The target is an ArsR family transcriptional regulator from Bacillota.

Target sequence: MDPEERELVRVYRALGDQTRLAMVRLLARREEMGCGELAEALDLTRPTLSYHTRILEESRLIDVRKEGAYRFYRLRRADVGRWAPAVLGTLKGDIES

Starting minibinder: SNALVSELDADEAREEIERLKEKYPDYAGLVDRYLELFLEAKEQGLTIEAFNRKVEKAAEEYEKETGKSEQKFDVEDEFGIMVHELADKAQ

The two are predicted to dock like this:
Amino acid sequence: MDPEERELVRVYRALGDQTRLAMVRLLARREEMGCGELAEALDLTRPTLSYHTRILEESRLIDVRKEGAYRFYRLRRADVGRWAPAVLGTLKGDIES
Amino acid sequence: SNALVSELDADEAREEIERLKEKYPDYAGLVDRYLELFLEAKEQGLTIEAFNRKVEKAAEEYEKETGKSEQKFDVEDEFGIMVHELADKAQ
């Protein structure tokens, strides 16, 4: 499998989940969100949030910043725009309406 | 997800519990409590999210009783990821 197809499969796998898509949509609207803030917004327990954010991080769609015991998440906008630009377009339309 | 804990392989969960106890020896008591909660949730037919709220409560109680907090979320995260991976395999 060539490197570009490998990256595309990785991105499709990461975004092929309703919860992870919602996470990306929320992070697209914010500069950064804390773990508790993101979990509350999606009504998730911390173990479930951690599972999904690990998948997004491993797929290089988000960055994670640790501050003590706390984690903060940011969308890797260049990578999302490169591999899944339609996600950003749909989110802008939903937000404005 | 809406997956039920009753759908998950208990033998695989036991194996991961032993791995976690070796990795986080200061949290062995908490990890043992996680296995107890897992087996109870299996019997009760709980969803993973309902089970995870019990996991969160157990971690809070462990910290309150022992004062150990440095790796609490690391342990919780690894356990939670394992549970979700088991759910993926069950589907």
């Amino acid at each position: 499998m060539d490197p570009e197809e490998r990256e595309l499969v990785r991105v499709y796998r990461a975004l092929g989940d309703q919860t992870r898509l919602a996470m990306v949509r929320l992070l697209a609207r914010r500069e950064e969100m804390g773990c508790g803030e993101l979990a509350e917004a999606l009504d998730l327990t911390r173990p479930t949030l951690s599972y999904h954010t690990r998948i997004l991080e491993e797929s290089r769609l988000i960055d994670v910043r640790k501050e003590g015991a706390y984690r903060f998440y940011r969308l890797r906008r260049a990578d999302v725009g490169r591999w899944a630009p339609a996600v950003l377009g749909t989110l802008k339309g939903d937000i404005e309406s | 997800s809406n997956a039920l804990v009753s759908e998950l392989d208990a033998d695989e969960a036991r194996e991961e519990i032993e791995r976690l106890k070796e990795k986080y020896p200061d949290y062995a008591g908490l990890v043992d409590r996680y296995l107890e909660l897992f087996l109870e949730a299996k019997e009760q037919g709980l969803t993973i999210e309902a089970f995870n709220r019990k996991v969160e409560k157990a971690a809070e109680e462990y910290e309150k009783e022992t004062g150990k907090s440095e790796q609490k979320f690391d342990v919780e995260d690894e356990f939670g990821i394992m549970v979700h991976e088991l759910a993926d395999k069950a589907q």

All structures and outcomes here come from computational prediction rather than measurement, so real binding may differ.

The first mutation, N to F at position 52 in the binder's third helix, is predicted to help binding a great deal. N52 hydrogen bonds to target T45 and T48 and rests against T45 and P47. Phenylalanine gives up the hydrogen bonds but lies against all three, while binder D77 loses a salt bridge to target R46. Threonine methyl groups and a proline ring make a fairly nonpolar patch, so covering it with an aromatic ring is probably worth more than the polar contacts. This variant becomes the template.

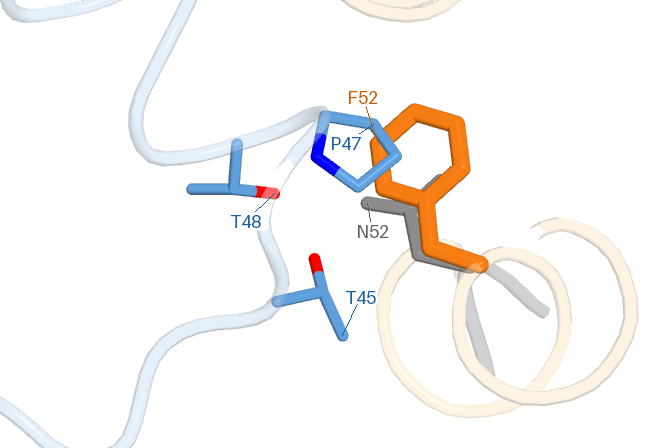
N to F at position 52, with the old side chain in gray, the new one in orange, and target T45, P47 and T48 in blue. Each close-up shows one of several predicted models, with close polar atoms joined by dashes; a bond that most other predictions lack is treated as absent in the text.

The variant with F to L at position 73 and E to L at position 76, both in helix 4, is predicted to bind more strongly than the template. L73 keeps contact with target R46 and A69 but no longer reaches Y70. L76 stays against target R46 and P47 without the glutamate's salt bridge to R46, and binder D77 regains its own bridge to that arginine. Plausibly leucine suits the proline and the arginine's aliphatic stem while D77 handles the charge, though neither mutation can be credited alone. Both join F52 in the template.

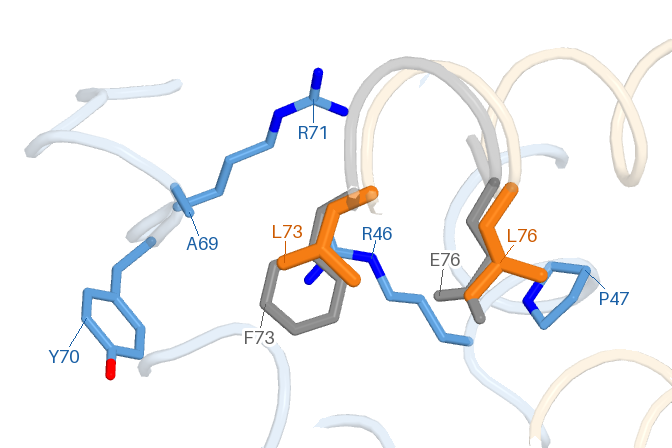
F to L at position 73 and E to L at position 76, with target R46, P47, A69, Y70 and R71.

With R to A at position 53 in place, the binder's predicted hold on the target stays about the same. R53, in helix 3, forms a salt bridge with target D43 and leans on T45, whereas alanine only grazes T45. The bridge seems to add little, as is common for ion pairs that compete with water. The template keeps R53.

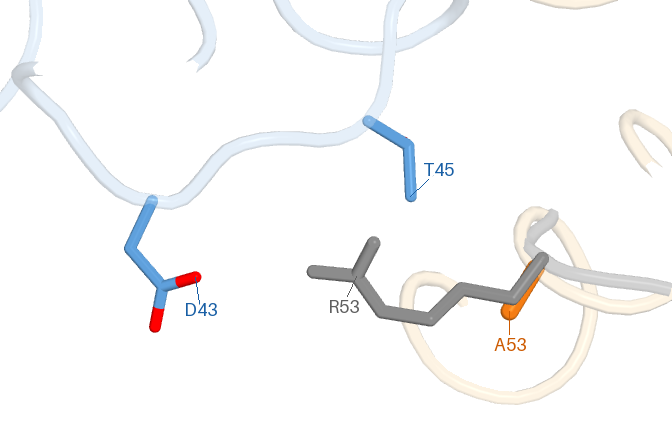
R to A at position 53, near target D43 and T45.

Once E to V at position 49 and E to I at position 56 are made in helix 3, the modelled grip is about as tight as the template's. Valine loses all of E49's contacts with target T45 and T48. Isoleucine still covers target T45 and P47 but cannot make E56's hydrogen bond to the R46 backbone. Binder F52 slips off target T48, while binder D74 and E78 gain salt bridges to target K66 and R54, respectively. Gains and losses may cancel, and neither mutation is kept.

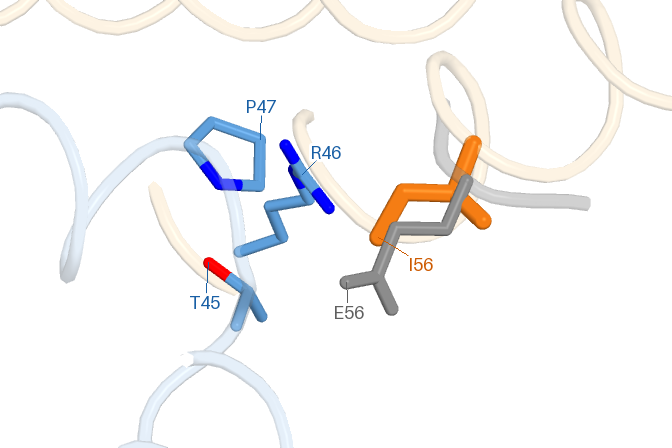
E to I at position 56, beside target T45, R46 and P47.

With R to E at position 53, the binder is expected to bind about as tightly. The bridge to target D43 disappears and contact with T45 becomes marginal, while binder E78 pairs with target R54. Tolerance of a charge reversal again suggests that position 53 contributes little. The template is unchanged.

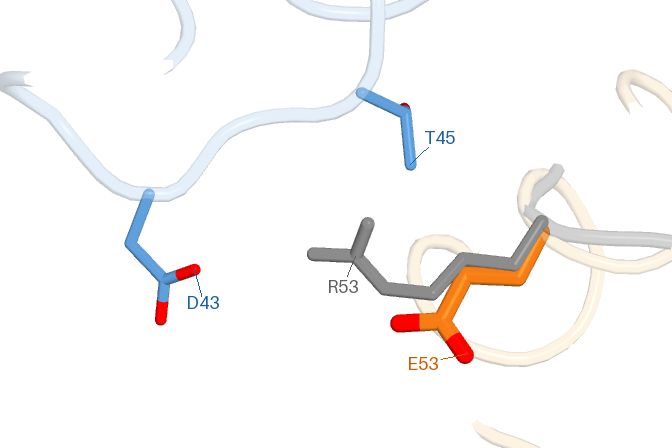
R to E at position 53, with target D43 and T45.

Evaluating G to Q at position 80 shows a large loss in predicted binding. G80, in helix 4, just brushes target P47. The glutamine variant cannot be placed reliably on the target, so there are no new contacts to interpret. A reasonable guess is that glycine lets the helix approach closely, leaving no room for a long side chain. G80 stays.

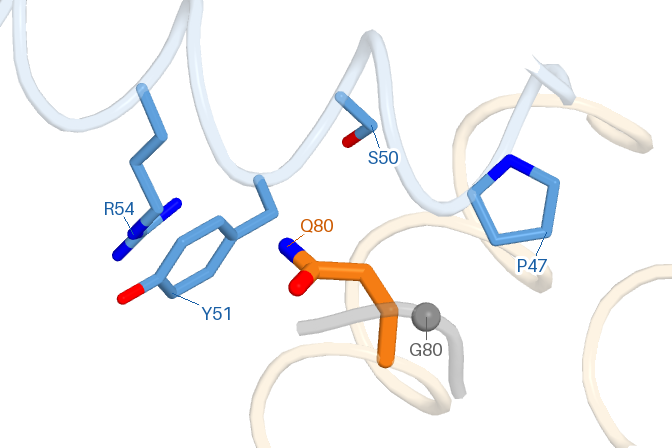
G to Q at position 80, with target P47, S50, Y51 and R54.

The variant combining I to Y at position 81 with H to Q at position 84 is predicted to bind less strongly. In helix 4, I81 spans target S50, Y51 and R54, but tyrosine meets only the last two. Glutamine preserves H84's hydrogen bond to target T48 and its contact with Y51, yet no longer sits snugly against T48. A poorer fit at either position could be responsible, and both mutations are dropped.

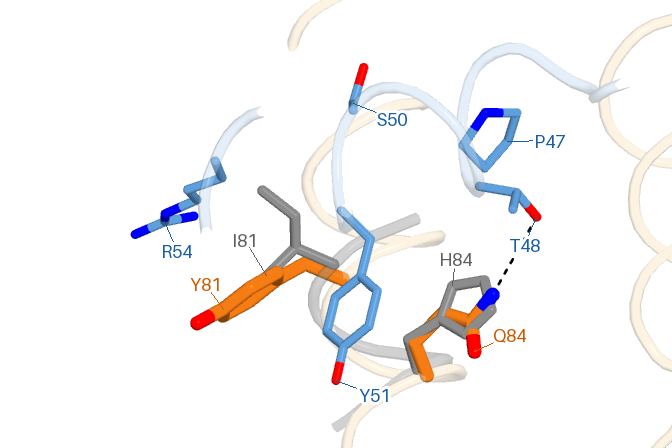
I to Y at position 81 and H to Q at position 84, with target P47, T48, S50, Y51 and R54.

When D to I at position 77 is present, the computed hold loosens. D77, in helix 4, forms salt bridges with target R46 and R71 and a hydrogen bond with S50. Isoleucine touches S50 and R71 but supplies none of that polar chemistry. Binder L73 also trades target R46 for R71, and binder F52 loses target T48. A spot between two arginines likely needs a negative charge, and the template retains D77.

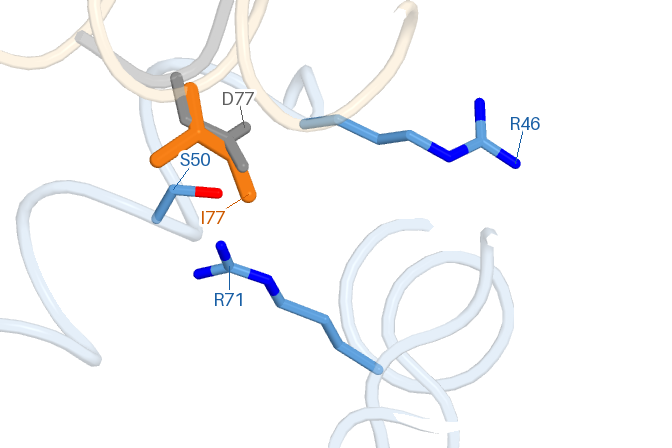
D to I at position 77, among target R46, S50 and R71.

After E to A at position 49, the binder is predicted to grip about as tightly as the template. E49 hydrogen bonds to target T45, including its backbone, and to T48, while alanine hardly reaches T45. Binder F52 loses target T48, and binder E78 gains a bridge to target R54. Those hydrogen bonds may barely repay the cost of stripping water from a glutamate, or the new bridge may compensate. The mutation is not carried forward.

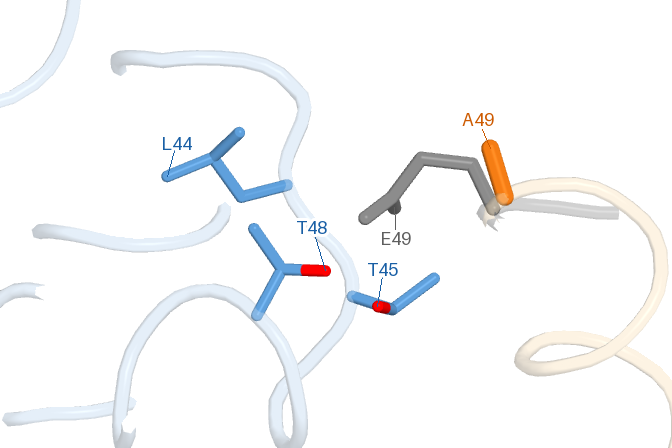
E to A at position 49, near target L44, T45 and T48.

With F to N at position 52 and L to E at position 76, the binder is expected to bind far less tightly. Both restore starting residues. N52 hydrogen bonds to target T48 instead of covering it, and E76 forms a salt bridge with target R46 but leaves P47. Binder E49 and L73 lose close contact with target T45 and R46, respectively, although binder E56 now rests against R46. This fits the idea that nonpolar cover around target P47 outweighs these polar bonds. The template stands.

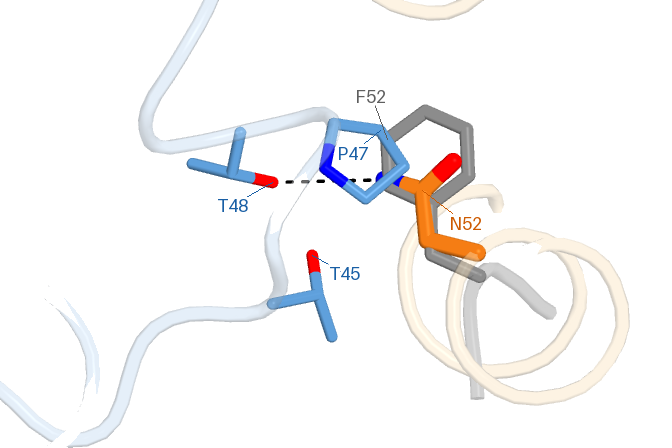
F to N at position 52, with target T45, P47 and T48.

Evaluated together, L to F at position 76 and E to D at position 78 hurt predicted binding badly. F76 touches target R46 and P47 as leucine does, and position 78, also in helix 4, only skims target R54 with either acid. These contacts do not explain so large a drop. Binder F52 does lose target T48 and binder L73 loses target R46, so the ring may crowd the interface. Aspartate also favors helices less than glutamate does. Neither mutation is adopted.

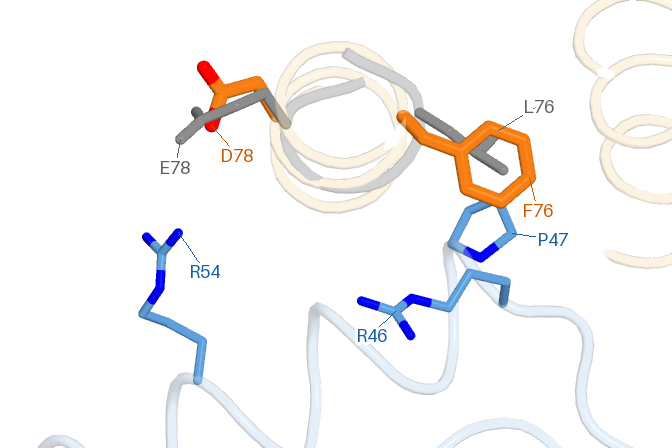
L to F at position 76 and E to D at position 78, with target R46, P47 and R54.

The variant with D to E at position 88 is predicted to bind about as strongly as the template. Near the end of helix 4, either acid hydrogen bonds to target Y51, and the longer glutamate also lies against it. The added contact apparently buys little, so D88 remains.

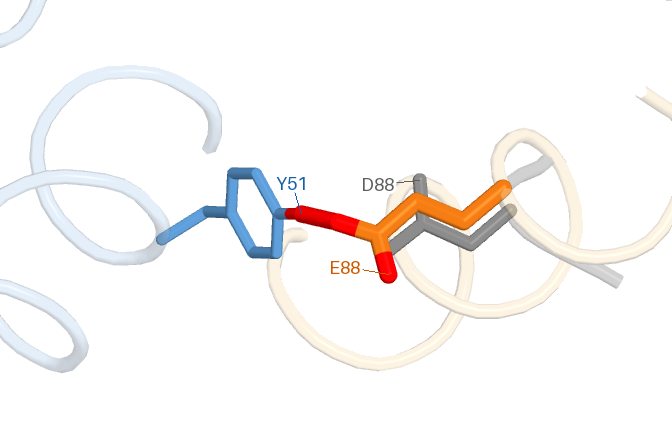
D to E at position 88, beside target Y51.

Given E to T at position 49, the modelled hold is essentially unchanged. The shorter threonine makes only glancing contact with target T45 and none of E49's hydrogen bonds. As with alanine, binder F52 leaves target T48 and binder E78 pairs with target R54, so the same trade may be at work. The template keeps E49.

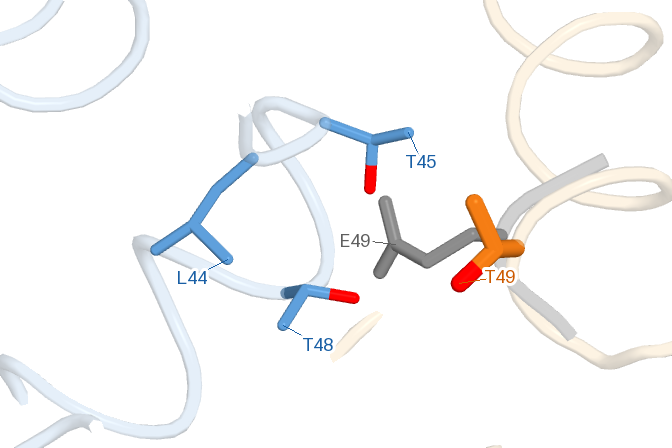
E to T at position 49, with target L44, T45 and T48.

Once F to M at position 52 and L to P at position 76 are made, the predicted grip is looser than the template's. Methionine reaches target T45 but not P47 or T48, and proline loses target R46 and scarcely meets P47. Binder E49 also lets go of target T45. Uncovering P47 from both sides is a likely cause, and proline may distort helix 4 as well. Both mutations are discarded.

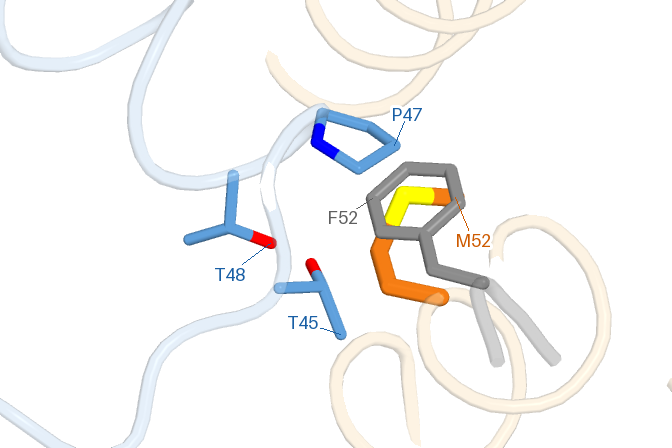
F to M at position 52, with target T45, P47 and T48.

With E to D at position 49 and E to P at position 78, the binder is expected to bind less tightly. D49 loses the hydrogen bonds to target T45 and T48, P78 loses a faint contact with target R54, and binder F52 comes off T48. Since other replacements at 49 are tolerated, suspicion falls on the proline, which could disrupt helix 4 and cannot form the R54 bridge seen in those variants. This pair does not separate the effects, and the template stays.

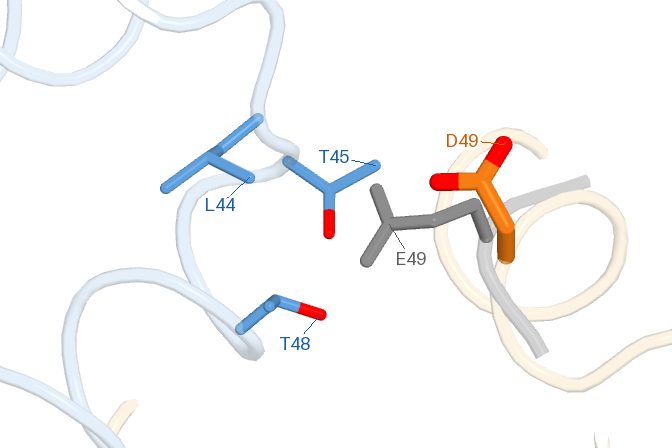
E to D at position 49, near target L44, T45 and T48.

On evaluation, D to G at position 88 neither helps nor hurts predicted binding. Glycine loses the hydrogen bond to target Y51 and makes no lasting contact of its own. Together with the glutamate result, this suggests that the position is peripheral. The mutation is not kept.

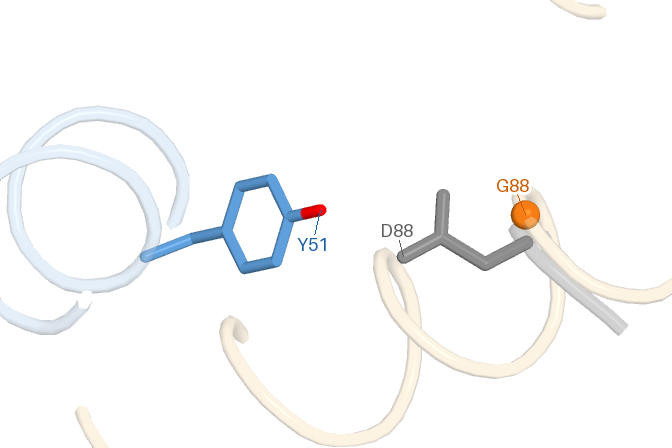
D to G at position 88, with target Y51.

The variant carrying R to K at position 53 and L to I at position 76 is computed to bind about as strongly. Lysine drops the bridge to target D43 and only brushes T45, like the other replacements there. Isoleucine maintains contact with target R46 and P47, suggesting that another aliphatic side chain of leucine's size can serve. The template is unchanged.

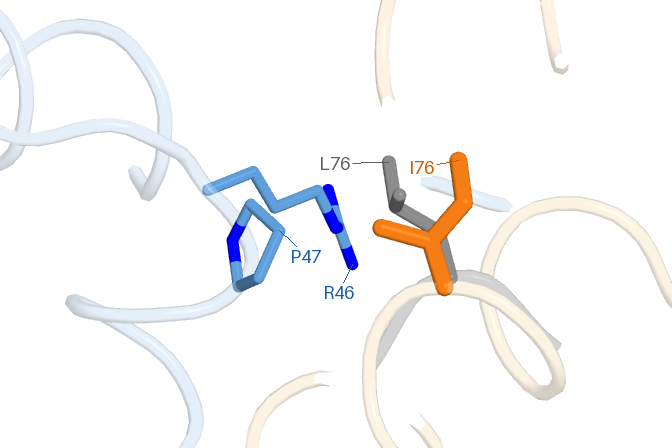
L to I at position 76, beside target R46 and P47.

With L to D at position 73 present, the binder's hold is predicted to stay level. Leucine lies against target R46 and A69, while aspartate gives up A69, stays against R46 and adds a salt bridge to it. The exchange appears roughly even, and L73 stays.

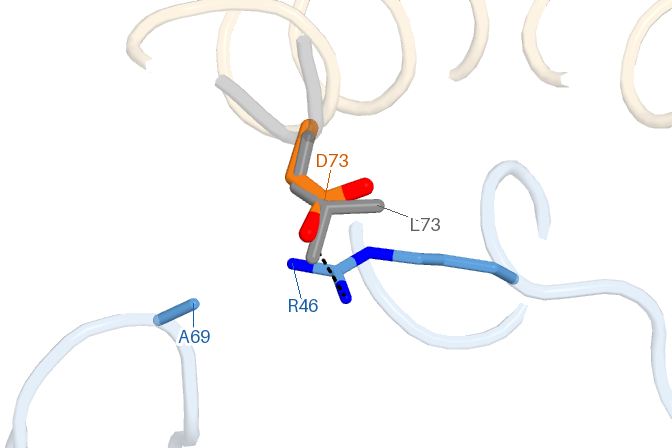
L to D at position 73, with target R46 and A69.

After I to L at position 81 and H to M at position 84, the binder is expected to grip more loosely than the template. Leucine keeps target Y51 and R54 but misses S50. Methionine keeps target Y51 but loses both the hydrogen bond and the close fit to T48. The earlier pair at these positions also loses packing at S50 and T48, so shape probably matters more than hydrophobicity alone, though neither position is tested separately. Neither mutation is retained.

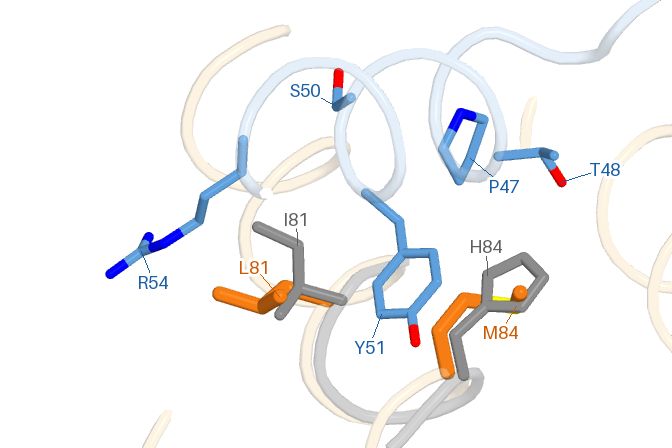
I to L at position 81 and H to M at position 84, with target P47, T48, S50, Y51 and R54.

The best design overall carries N to F at position 52, F to L at position 73 and E to L at position 76. It is predicted to bind far better than the starting design, with a confidently modelled interface.

Final sequence: SNALVSELDADEAREEIERLKEKYPDYAGLVDRYLELFLEAKEQGLTIEAFFRKVEKAAEEYEKETGKSEQKLDVLDEFGIMVHELADKAQ

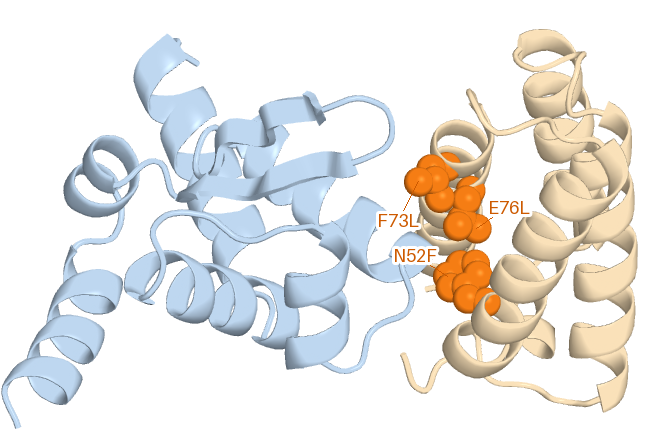
The whole final complex, with the target in pale blue, the binder in pale orange, and side chains that differ from the start as orange spheres.

For this target, the predictions favor nonpolar cover around its P47, supplied by binder helices 3 and 4. That means phenylalanine at binder position 52, spanning target T45, P47 and T48, and a medium aliphatic residue such as leucine or isoleucine at 76. They also favor aspartate at 77 between target R46 and R71, glycine at 80, and the binder's I81 and H84 together against target T48, S50, Y51 and R54. Binder positions 49, 53, 73 and 88 look forgiving despite their contacts, as does 56 on the evidence of one paired variant.

The predictions argue against a long side chain at 80, a hydrophobic replacement for the acid at 77, and giving up the ring at 52. Less certainly, because these mutations appear only in pairs, they also discourage glutamate or phenylalanine at 76, aspartate at 78, and proline at either position.